# Side-chain replacements in a minibinder against ribosomal protein L11 methyltransferase

The target is a Bacillota 50S ribosomal protein L11 methyltransferase, or possibly one domain of it. Its binding site offers exposed strand edges, hydrophobic patches and an acidic helix to an 87-residue minibinder. Every structure and binding effect described here is computed, not measured.

Target sequence: METTFLQVAMMYGREWEDAVDALLADSGTLGTQALDPATIAQYETHHPDWELADGDALRTALHREAEKVADEAPGEDDVIQLVFFSDDATGQQAIERLERKCYEQYGGEIRILHEKRVDNSHWEEEWKKTYRPLSLGKTIEIVPSWMEPTDATRLPIFIEPGMAFGTGTHETTTLCLEALEQLSLEGKRGLDLGTGSGILAIYMKKSGMNDVLATDISEDALRSARENAKRNHVDIAFCESDLLKNVEGRFNVLVSNILAAPLLRLLPDLPSVLYPGAHVVLSGLLATQQETIRSALIHLGFTVTNQSVMGEWAGMEAVWPTTEKSGMEMGNSSTSRAKSASSKETKQ

Starting binder: MKKKLYLVPTRITVEVETPSGRRQMLMETLFVPTDDPNASADDLPRFRLVHSDDGLIFHVQSNAAGAISDDTIDRAIKRARRIFGAR

Structure prediction before any mutation:
């Protein structure tokens, strides 16, 4: 990413959104940020079941935020849009073309307010204000790569900011970590399916797993996860894979923090990559989706050992049967077939 | 009586990855309704969604306190495609 950019502030009435999008599509912009105060208006209509609290205060706050960004207050129906270009002759020429098109095609309905040079340190400073070390689970502290750990009782995991944590919310990542924290991981082989930034894979490796494979459908996610693994001094195998398509071998522990739809597509194939007795940790589910996932797991022959909820999100743990079980066990998990005596292990 | 509705300012980011590996970003502030007067968006992304269409990969992130509707996500992806999807 460049260290400095040329920023243009555009202002236009919301009805011009499609025209602005077309102008930007041909502009060579590197990125854009929109602030639309009029989006509050949809909630200011009279409604039989609810009423908006503090609507005027919210509109005022949004307009002040827009003014901070654009150095000019928007009208009631105006959108402020920041547009970024390279800080060189190419970017400057692109801005000139954009200005010319706005004037020629729209006659001042789409305004260019100003152009200014901004540097990456402004963006970095703004984003750094929103990042802090984050305690997740019982034993982990997620630490931005420029910061130091703040809790000596926790295992630090260093992450470069600007990427999503895992493949879910703070809640779903926490649910996965809490499940993994209860497992004996040392000496085992693990799969982190949908690794994102690599948090779960890094945890598994730092907790003593011999081999960890981390997969994601996005190569850019894997690039970030590799960099984070390097920051944490752990050796993790990475593979681009749509679910299990490129996954080889079997695992003792599988964690997957992905949404319910892809999860349901994954479940039928899970047995093919699991050792007998393997532990499966799943999240990325809404609490309302738990029974659907539970029923699918039981139908496939898993034993569901735990369900947890945090806010709207849920996590689930299941165990794949051991080959030590006699006969076919896939239809009914009951030990009424008189084979449960082996589970009375005295070591705890 | 009517229940009070609160709007939480929420950031949604759509990053478009082209087949050549270029990445371009759309960021919007949205308002997410809630009945919790103390709700606020987190400073960190709360979810990541990957959507793939016609050789483009869309990375959608949000710091919303609750679920964001599928329609909201679809609109953000559609707009990002219009701007960055290349002719």
């Amino acid at each position: 990413m460049e260290t400095t950019f040329l920023q243009v502030a555009m202002m236009y009435g919301r009805e011009w959104e499609d025209a602005v999008d077309a102008l930007l599509a041909d502009s060579g912009t590197l990125g854009t940020q929109a602030l639309d105060p009029a989006t509050i208006a949809q909630y200011e209509t009279h409604h039989p079941d609810w009423e908006l609290a503090d609507g005027d205060a919210l509109r005022t706050a949004l307009h002040r935020e827009a003014e901070k960004v654009a150095d000019e207050a928007p009208g009631e129906d105006d959108v402020i849009q920041l547009v970024f270009f390279s800080d060189d002759a190419t970017g400057q020429q692109a801005i000139e073309r954009l200005e010319r098109k706005c004037y020629e095609q729209y006659g001042g309905e789409i305004r260019i307010l100003h152009e200014k040079r901004v540097d990456n340190s402004h963006w970095e400073e703004e984003w750094k204000k929103t990042y802090r070390p984050l305690s997740l689970g019982k034993t982990i502290e997620i630490v931005p790569s420029w910061m130091e750990p703040t809790d000596a009782t926790r295992l630090p995991i260093f992450i470069e900011p600007g990427m999503a944590f895992g493949t879910g919310t703070h809640e779903t990542t926490t649910l996965c970590l809490e499940a993994l924290e209860q497992l004996s991981l040392e000496g085992k082989r693990g799969l982190d399916l949908g690794t994102g930034s690599g948090i779960l894979a890094i945890y598994m490796k730092k907790s003593g797993m011999n081999d960890v494979l981390a997969t994601d459908i996005s190569e850019d996610a894997l690039r970030s996860a590799r960099e984070n693994a390097k920051r944490n001094h752990v050796d993790i195998a990475f593979c681009e894979s749509d679910l299990l398509k490129n996954v080889e071998g079997r695992f003792n522990v599988l964690v997957s923090n992905i949404l319910a739809a892809p999860l349901l597509r994954l479940l039928p194939d899970l047995p093919s990559v699991l050792y007998p007795g393997a532990h499966v940790v799943l999240s990325g589910l809404l609490a309302t989706q738990q029974e659907t996932i539970r029923s699918a797991l039981i139908h496939l022959g898993f034993t569901v050992t735990n369900q947890s909820v945090m806010g709207e999100w849920a996590g689930m743990e299941a165990v794949w049967p051991t080959t030590e079980k006699s006969g076919m066990e896939m239809g009914n998990s009951s030990t009424s077939r008189a084979k449960s005596a082996s589970s009375k292990e005295t070591k705890q | 009586m009517k229940k009070k509705l609160y709007l939480v300012p929420t950031r949604i980011t759509v990053e478009v990855e082209t087949p050549s590996g270029r990445r371009q970003m759309l960021m919007e502030t949205l308002f997410v309704p809630t009945d919790d007067p103390n709700a606020s968006a987190d400073d960190l992304p709360r979810f990541r969604l990957v959507h793939s269409d016609d050789g483009l990969i869309f990375h959608v992130q949000s710091n919303a306190a609750g679920a964001i509707s599928d329609d909201t996500i679809d609109r953000a992806i559609k707009r990002a495609r219009r701007i960055f999807g290349a002719r």

Each design is compared with the parent sequence, the best binder up to that point. Replacements are always in the binder, and target residues are identified as such.

## 1. S20D/R46P/F84L

Binder S20 has no stable target contact, R46 grazes target H170 and E171, and the helical F84 rests against target T29, G31 and T32. Predicted binding is essentially unchanged, and the parent sequence stays. D20 makes no lasting contact, P46 meets target R132, and L84 only brushes target T29. The smaller side chain's lost packing may be offset elsewhere, as binder L7 reaches target I40 and binder R48 reaches target F165.

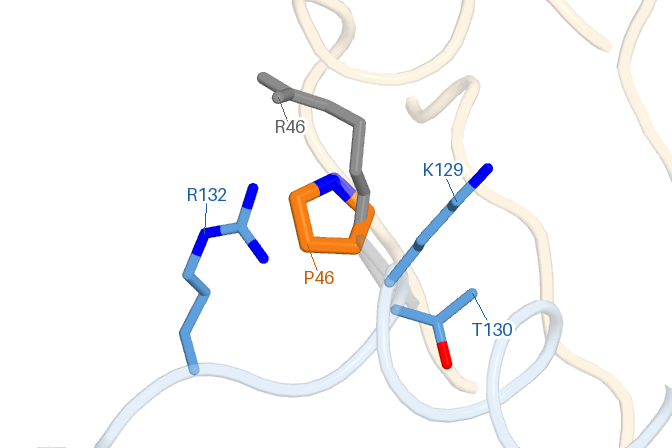
R46P, with the old side chain in gray, the new one in orange, and target K129, T130 and R132 in blue. In every panel, a dashed line is a polar contact in that particular model; the text follows the consensus of the predictions, so the two can differ.

## 2. L44V/F47L

L44 lies in a binder loop without a steady partner, while F47, on a strand, skims target T169. The pair is predicted to leave binding much as it was and is not kept. V44 packs against target L134, and L47 still skims target T169, suggesting that these contacts contribute little.

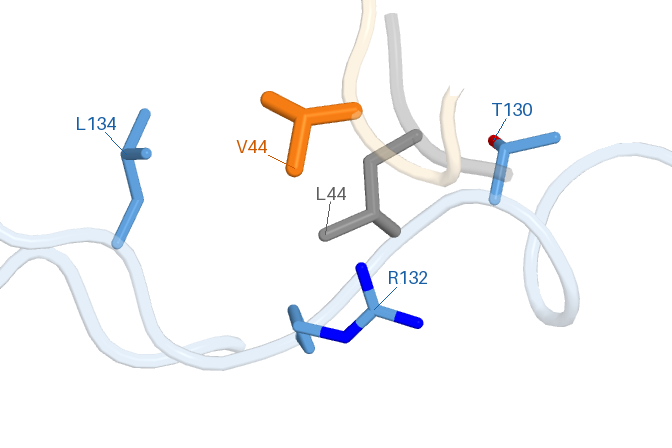
L44V beside target T130, R132 and L134.

## 3. F47T/I83H

Binder F47 has only its marginal contact with target T169, whereas the helical I83 sits against target D21 and L24. This design is predicted to impair binding severely, and no reliable complex emerges. A polar histidine plausibly suits target L24 less well than isoleucine does, although F47T may share responsibility.

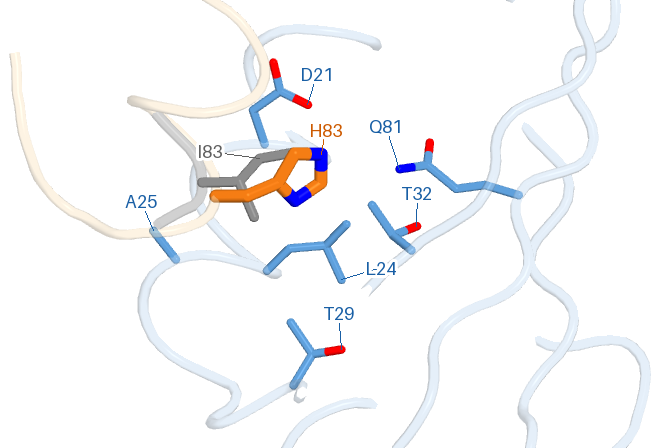
I83H near target D21, L24 and A25.

## 4. R46P/F47L

These adjacent binder residues lie at the interface margin, R46 by target H170 and E171, and F47 by target T169. Modelled binding is about the same, so the parent sequence stands. The binder shifts, and neither new residue holds a target contact, which suggests that both original side chains are dispensable here.

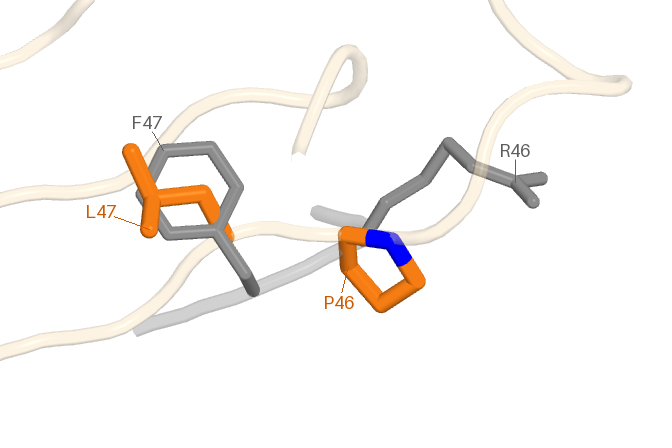
R46P/F47L, with no target residue close enough to be drawn.

## 5. M25F/R48D

Binder M25 pairs its backbone with target T32, and R48 lightly touches target G166, T167 and G168. The replacements are predicted to improve binding, and both enter the parent sequence. In an altered pose, F25 forms backbone hydrogen bonds with target L30 and T32 and packs among target L30, G31, F84 and W123. D48 lies against target F165. The aromatic ring may reinforce strand pairing by burying nonpolar surface, but its effect cannot be separated from that of removing the arginine.

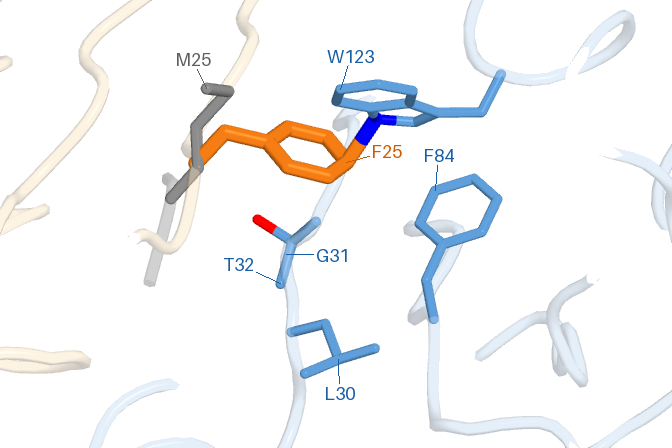
M25F among target L30, G31, T32, F84 and W123.

## 6. L5A/D48F/F84I

Binder L5 contacts target Y43 and W50 while pairing with target E51 and A53. D48 touches target F165, and F84 covers target T29 and G31. The combination is predicted to impair binding. A5 preserves the backbone bonds and aromatic neighbours, F48 moves to target Y131, and I84 loses steady contact. A β-branched residue may fit poorly where the flat ring lay, though the other replacements could also matter.

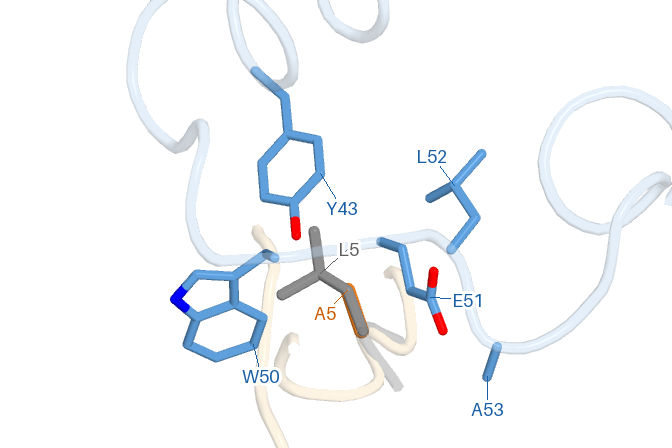
L5A beside target Y43, W50, E51, L52 and A53.

## 7. D48E/H59R

On the binder's strands, D48 rests on target F165 and H59 on target M163. No appreciable change in binding is predicted, and neither replacement is retained. E48 hydrogen-bonds to target Y131, while R59 keeps only a glancing contact with target M163, so a polar gain may balance a packing loss.

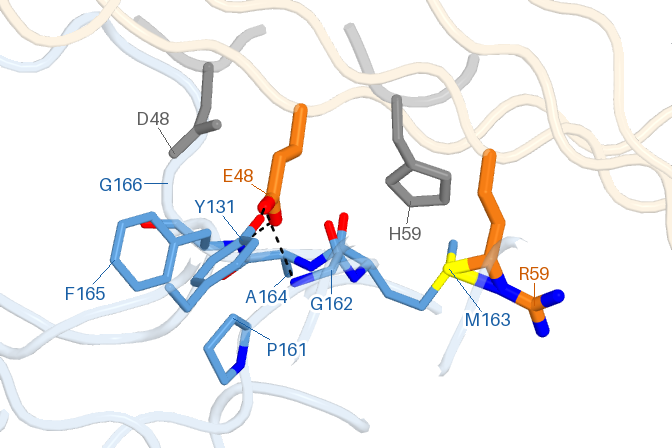
D48E/H59R near target Y131, M163 and F165.

## 8. F47H/D48Y/R79Y

Binder F47 grazes target H170, and D48 contacts target F165. From the binder helix, R79 forms salt bridges with target E17 and D21 and a hydrogen bond with target Q81. The design is predicted to impair binding greatly and cannot be placed with confidence. Tyrosine lacks the charge that complements the acidic helix, making R79Y a likely, though unisolated, cause.

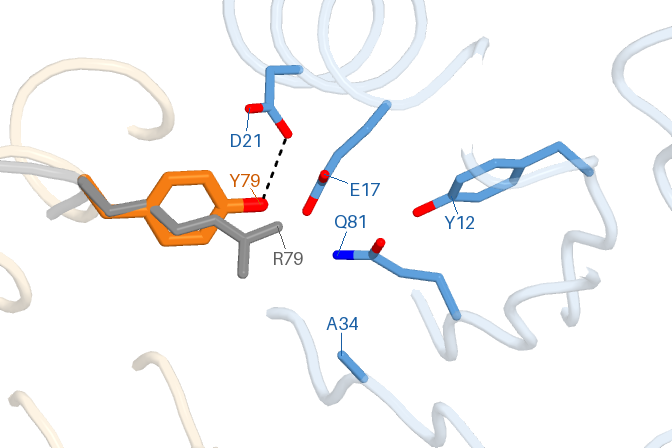
R79Y facing target Y12, E17, D21 and Q81.

## 9. Q24I/G66R

Binder Q24 hydrogen-bonds to the backbone of target T29 and touches target L30, while the loop residue G66 has no stable partner. Together the replacements are predicted to impair binding. I24 retains the packing but loses the hydrogen bond, and R66 gains no contact. The cost may come from that missing bond or from restricting a flexible glycine loop.

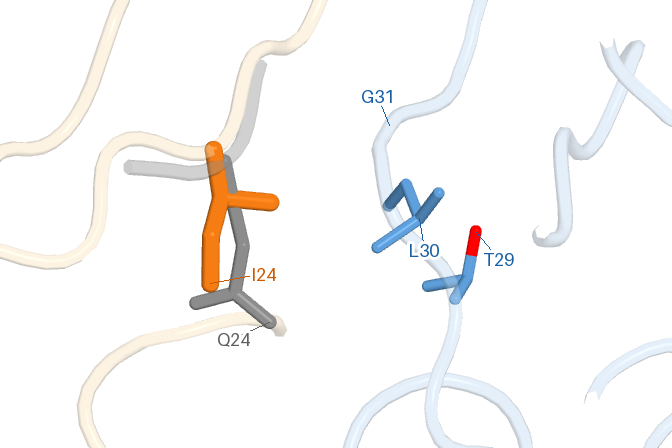
Q24I alongside target T29, L30 and G31.

## 10. F47N/F84T

Of these binder phenylalanines, F47 brushes target H170 and F84 lies over target T29 and G31. Replacing both is predicted to impair binding. Neither new residue engages the target steadily, and binder F25 loses its backbone bond to target L30. Complete loss of contact at position 84 may matter, since it also occurs in design 6, whereas the tolerated leucine of design 1 keeps a slight contact.

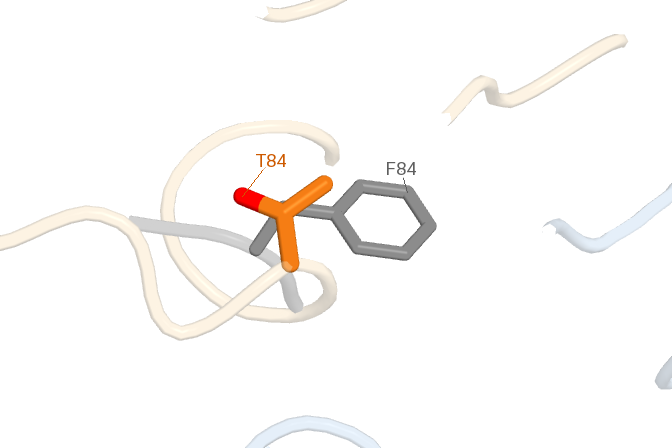
F84T, with no target residue near enough to appear.

## 11. K4V/F47R

K4, on the binder's first strand, contacts target A53, and F47 skims target H170. Computed binding holds roughly level, leaving the parent sequence in place. V4 still meets target A53, and R47 settles against target T169. The contact at position 4 apparently does not require a charge.

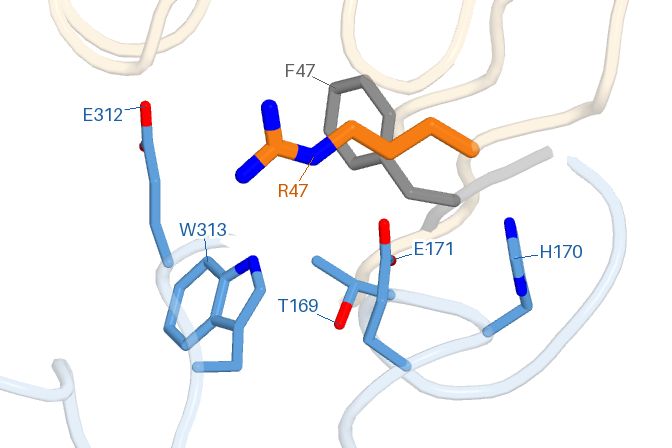
F47R near target T169, H170 and E171.

## 12. L26D/R82K

Binder L26, on the strand that pairs with target T32, touches that residue only lightly, and R82 forms a salt bridge with target D21. This pair is predicted to impair binding sharply, leaving no dependable pose. Because lysine preserves the positive charge, suspicion falls more on aspartate, a poor strand former that is costly to bury. Lysine's shorter reach could nevertheless contribute.

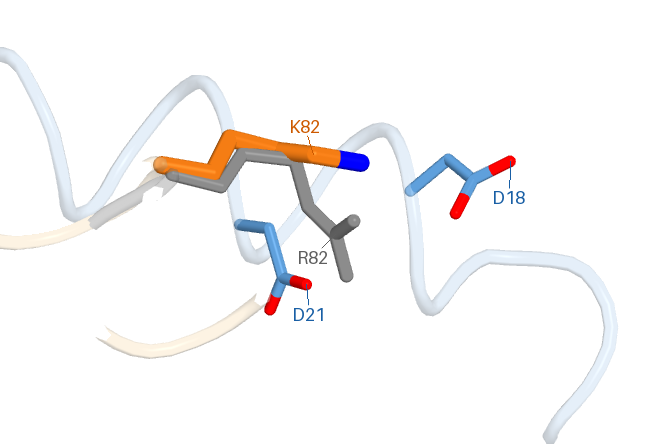
R82K opposite target D18 and D21.

## 13. R46P/D48V

In the present parent sequence, R46 lies against target Y131 and R132 and hydrogen-bonds to the latter's backbone, while D48 touches target F165. The predicted effect on binding is neutral, and the design is set aside. P46 still contacts target R132, and V48 still contacts target F165, implying that position 48 has no specific need for aspartate.

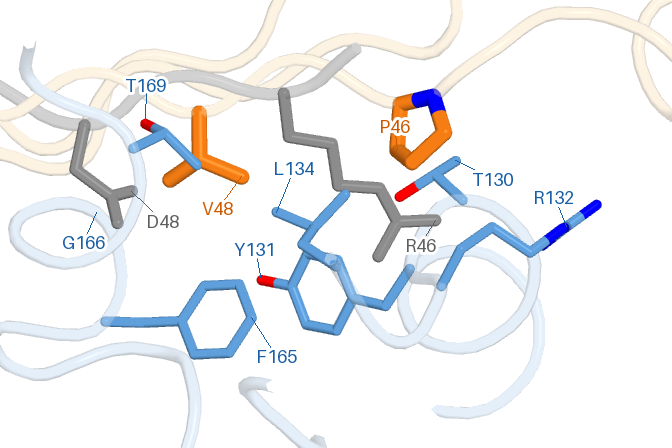
R46P/D48V beside target Y131, R132 and F165.

## 14. T29P/N63P/K78R

In the binder's loops, T29 grazes target A34 and T39, and N63 touches target T130 and hydrogen-bonds to its backbone. The helical K78 has no steady partner. The design is predicted to improve binding and becomes the parent sequence. P29 packs against target A34 and D36, and binder F31 reaches target Y43, while P63 and R78 make no stable contact. Proline at 29 may stiffen the loop in a favorable shape, although no replacement is tested alone.

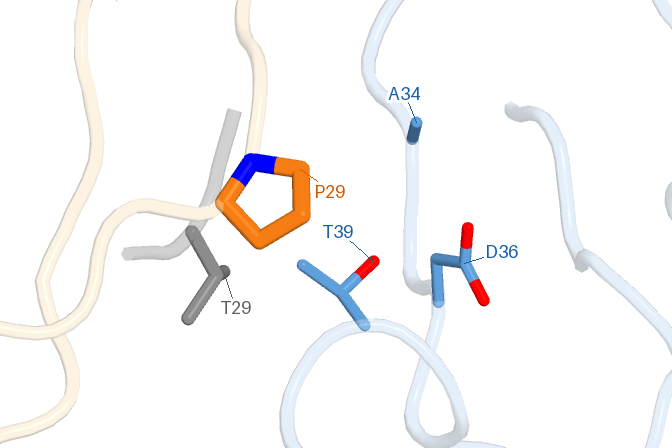
T29P next to target A34, D36 and T39.

## 15. R79I/F84L

Binder R79 bridges to target E17 and D21 and hydrogen-bonds to target Y12 and Q81, while F84 covers target T29, L30 and G31. These replacements are predicted to impair binding severely, and the bound arrangement becomes uncertain. As F84L is tolerated in design 1, albeit in another background, the likelier cause is isoleucine's inability to sustain the arginine's polar network.

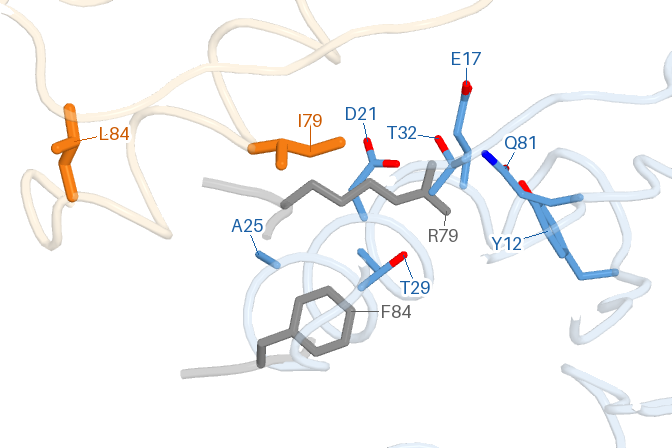
R79I/F84L with target Y12, E17, D21, T29 and Q81.

## 16. T13L/T72D

Neither binder threonine, T13 on a strand or T72 on the helix, has a lasting target contact. The pair is predicted to improve binding and is carried forward. L13 lies against target W127 and Y131, whereas D72 only brushes target Q42. As the pose adjusts, binder R11 gains a salt bridge with target E126. Leucine covering an aromatic patch is a plausible explanation, though D72 may also help.

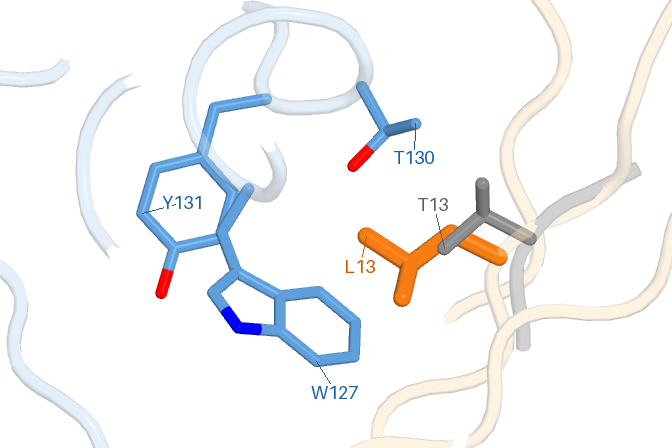
T13L beside target W127, T130 and Y131.

## 17. E28R/R46S/R79M

Binder E28 hydrogen-bonds to target Q33, touches target L35 and pairs its backbone with target A34 and D36. R46 sits against the like-charged target R132, and R79 engages target Y12, E17, D21 and Q81. The combination is predicted to impair binding greatly, with no trustworthy pose to inspect. Loss of the charge at 79 fits designs 8 and 15, but disturbance at 28 may add to it.

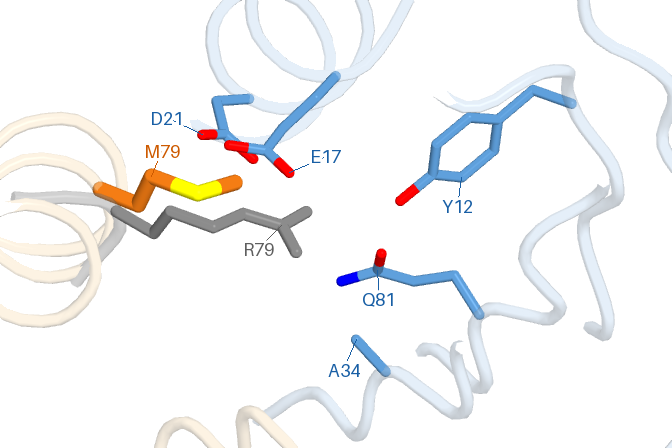
R79M facing target Y12, E17, D21 and Q81.

## What the predictions favor

The best binder is design 16, which carries T13L/M25F/T29P/R48D/N63P/T72D/K78R. It is predicted to bind far better than the starting sequence, with a confidently modelled interface.

Final binder: MKKKLYLVPTRILVEVETPSGRRQFLMEPLFVPTDDPNASADDLPRFDLVHSDDGLIFHVQSPAAGAISDDDIDRAIRRARRIFGAR

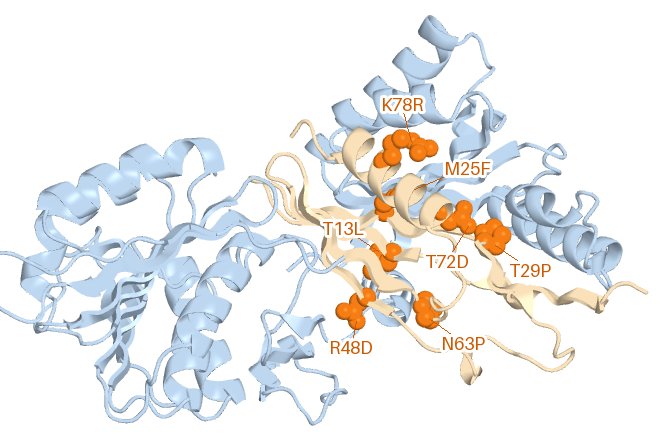
The final complex, with the target in pale blue, the binder in pale orange and side chains that differ from the start as orange spheres.

The predictions favor backbone pairing along two target strands. Binder K3 and L5 pair with target D49, E51 and A53, while binder Q24, L26 and E28 pair with target T32, A34 and D36, a register one residue removed from the starting one. Nonpolar side chains flank these strands, with binder L7 and F31 against target I40 and Y43. Predicted gains accompany an aromatic residue at 25, proline at 29 and leucine at 13, the last facing target W127 and Y131, although each arrives with other replacements.

On the binder helix, the models favor arginines at 79 and 82 opposite target E17, D18 and D21, followed by hydrophobic I83 and F84. Binder positions 46 to 48 appear comparatively permissive. The changes to avoid, all inferred from combined replacements, are an uncharged residue at 79, aspartate at 26, histidine at 83, β-branched residues at 84 and possibly isoleucine at 24.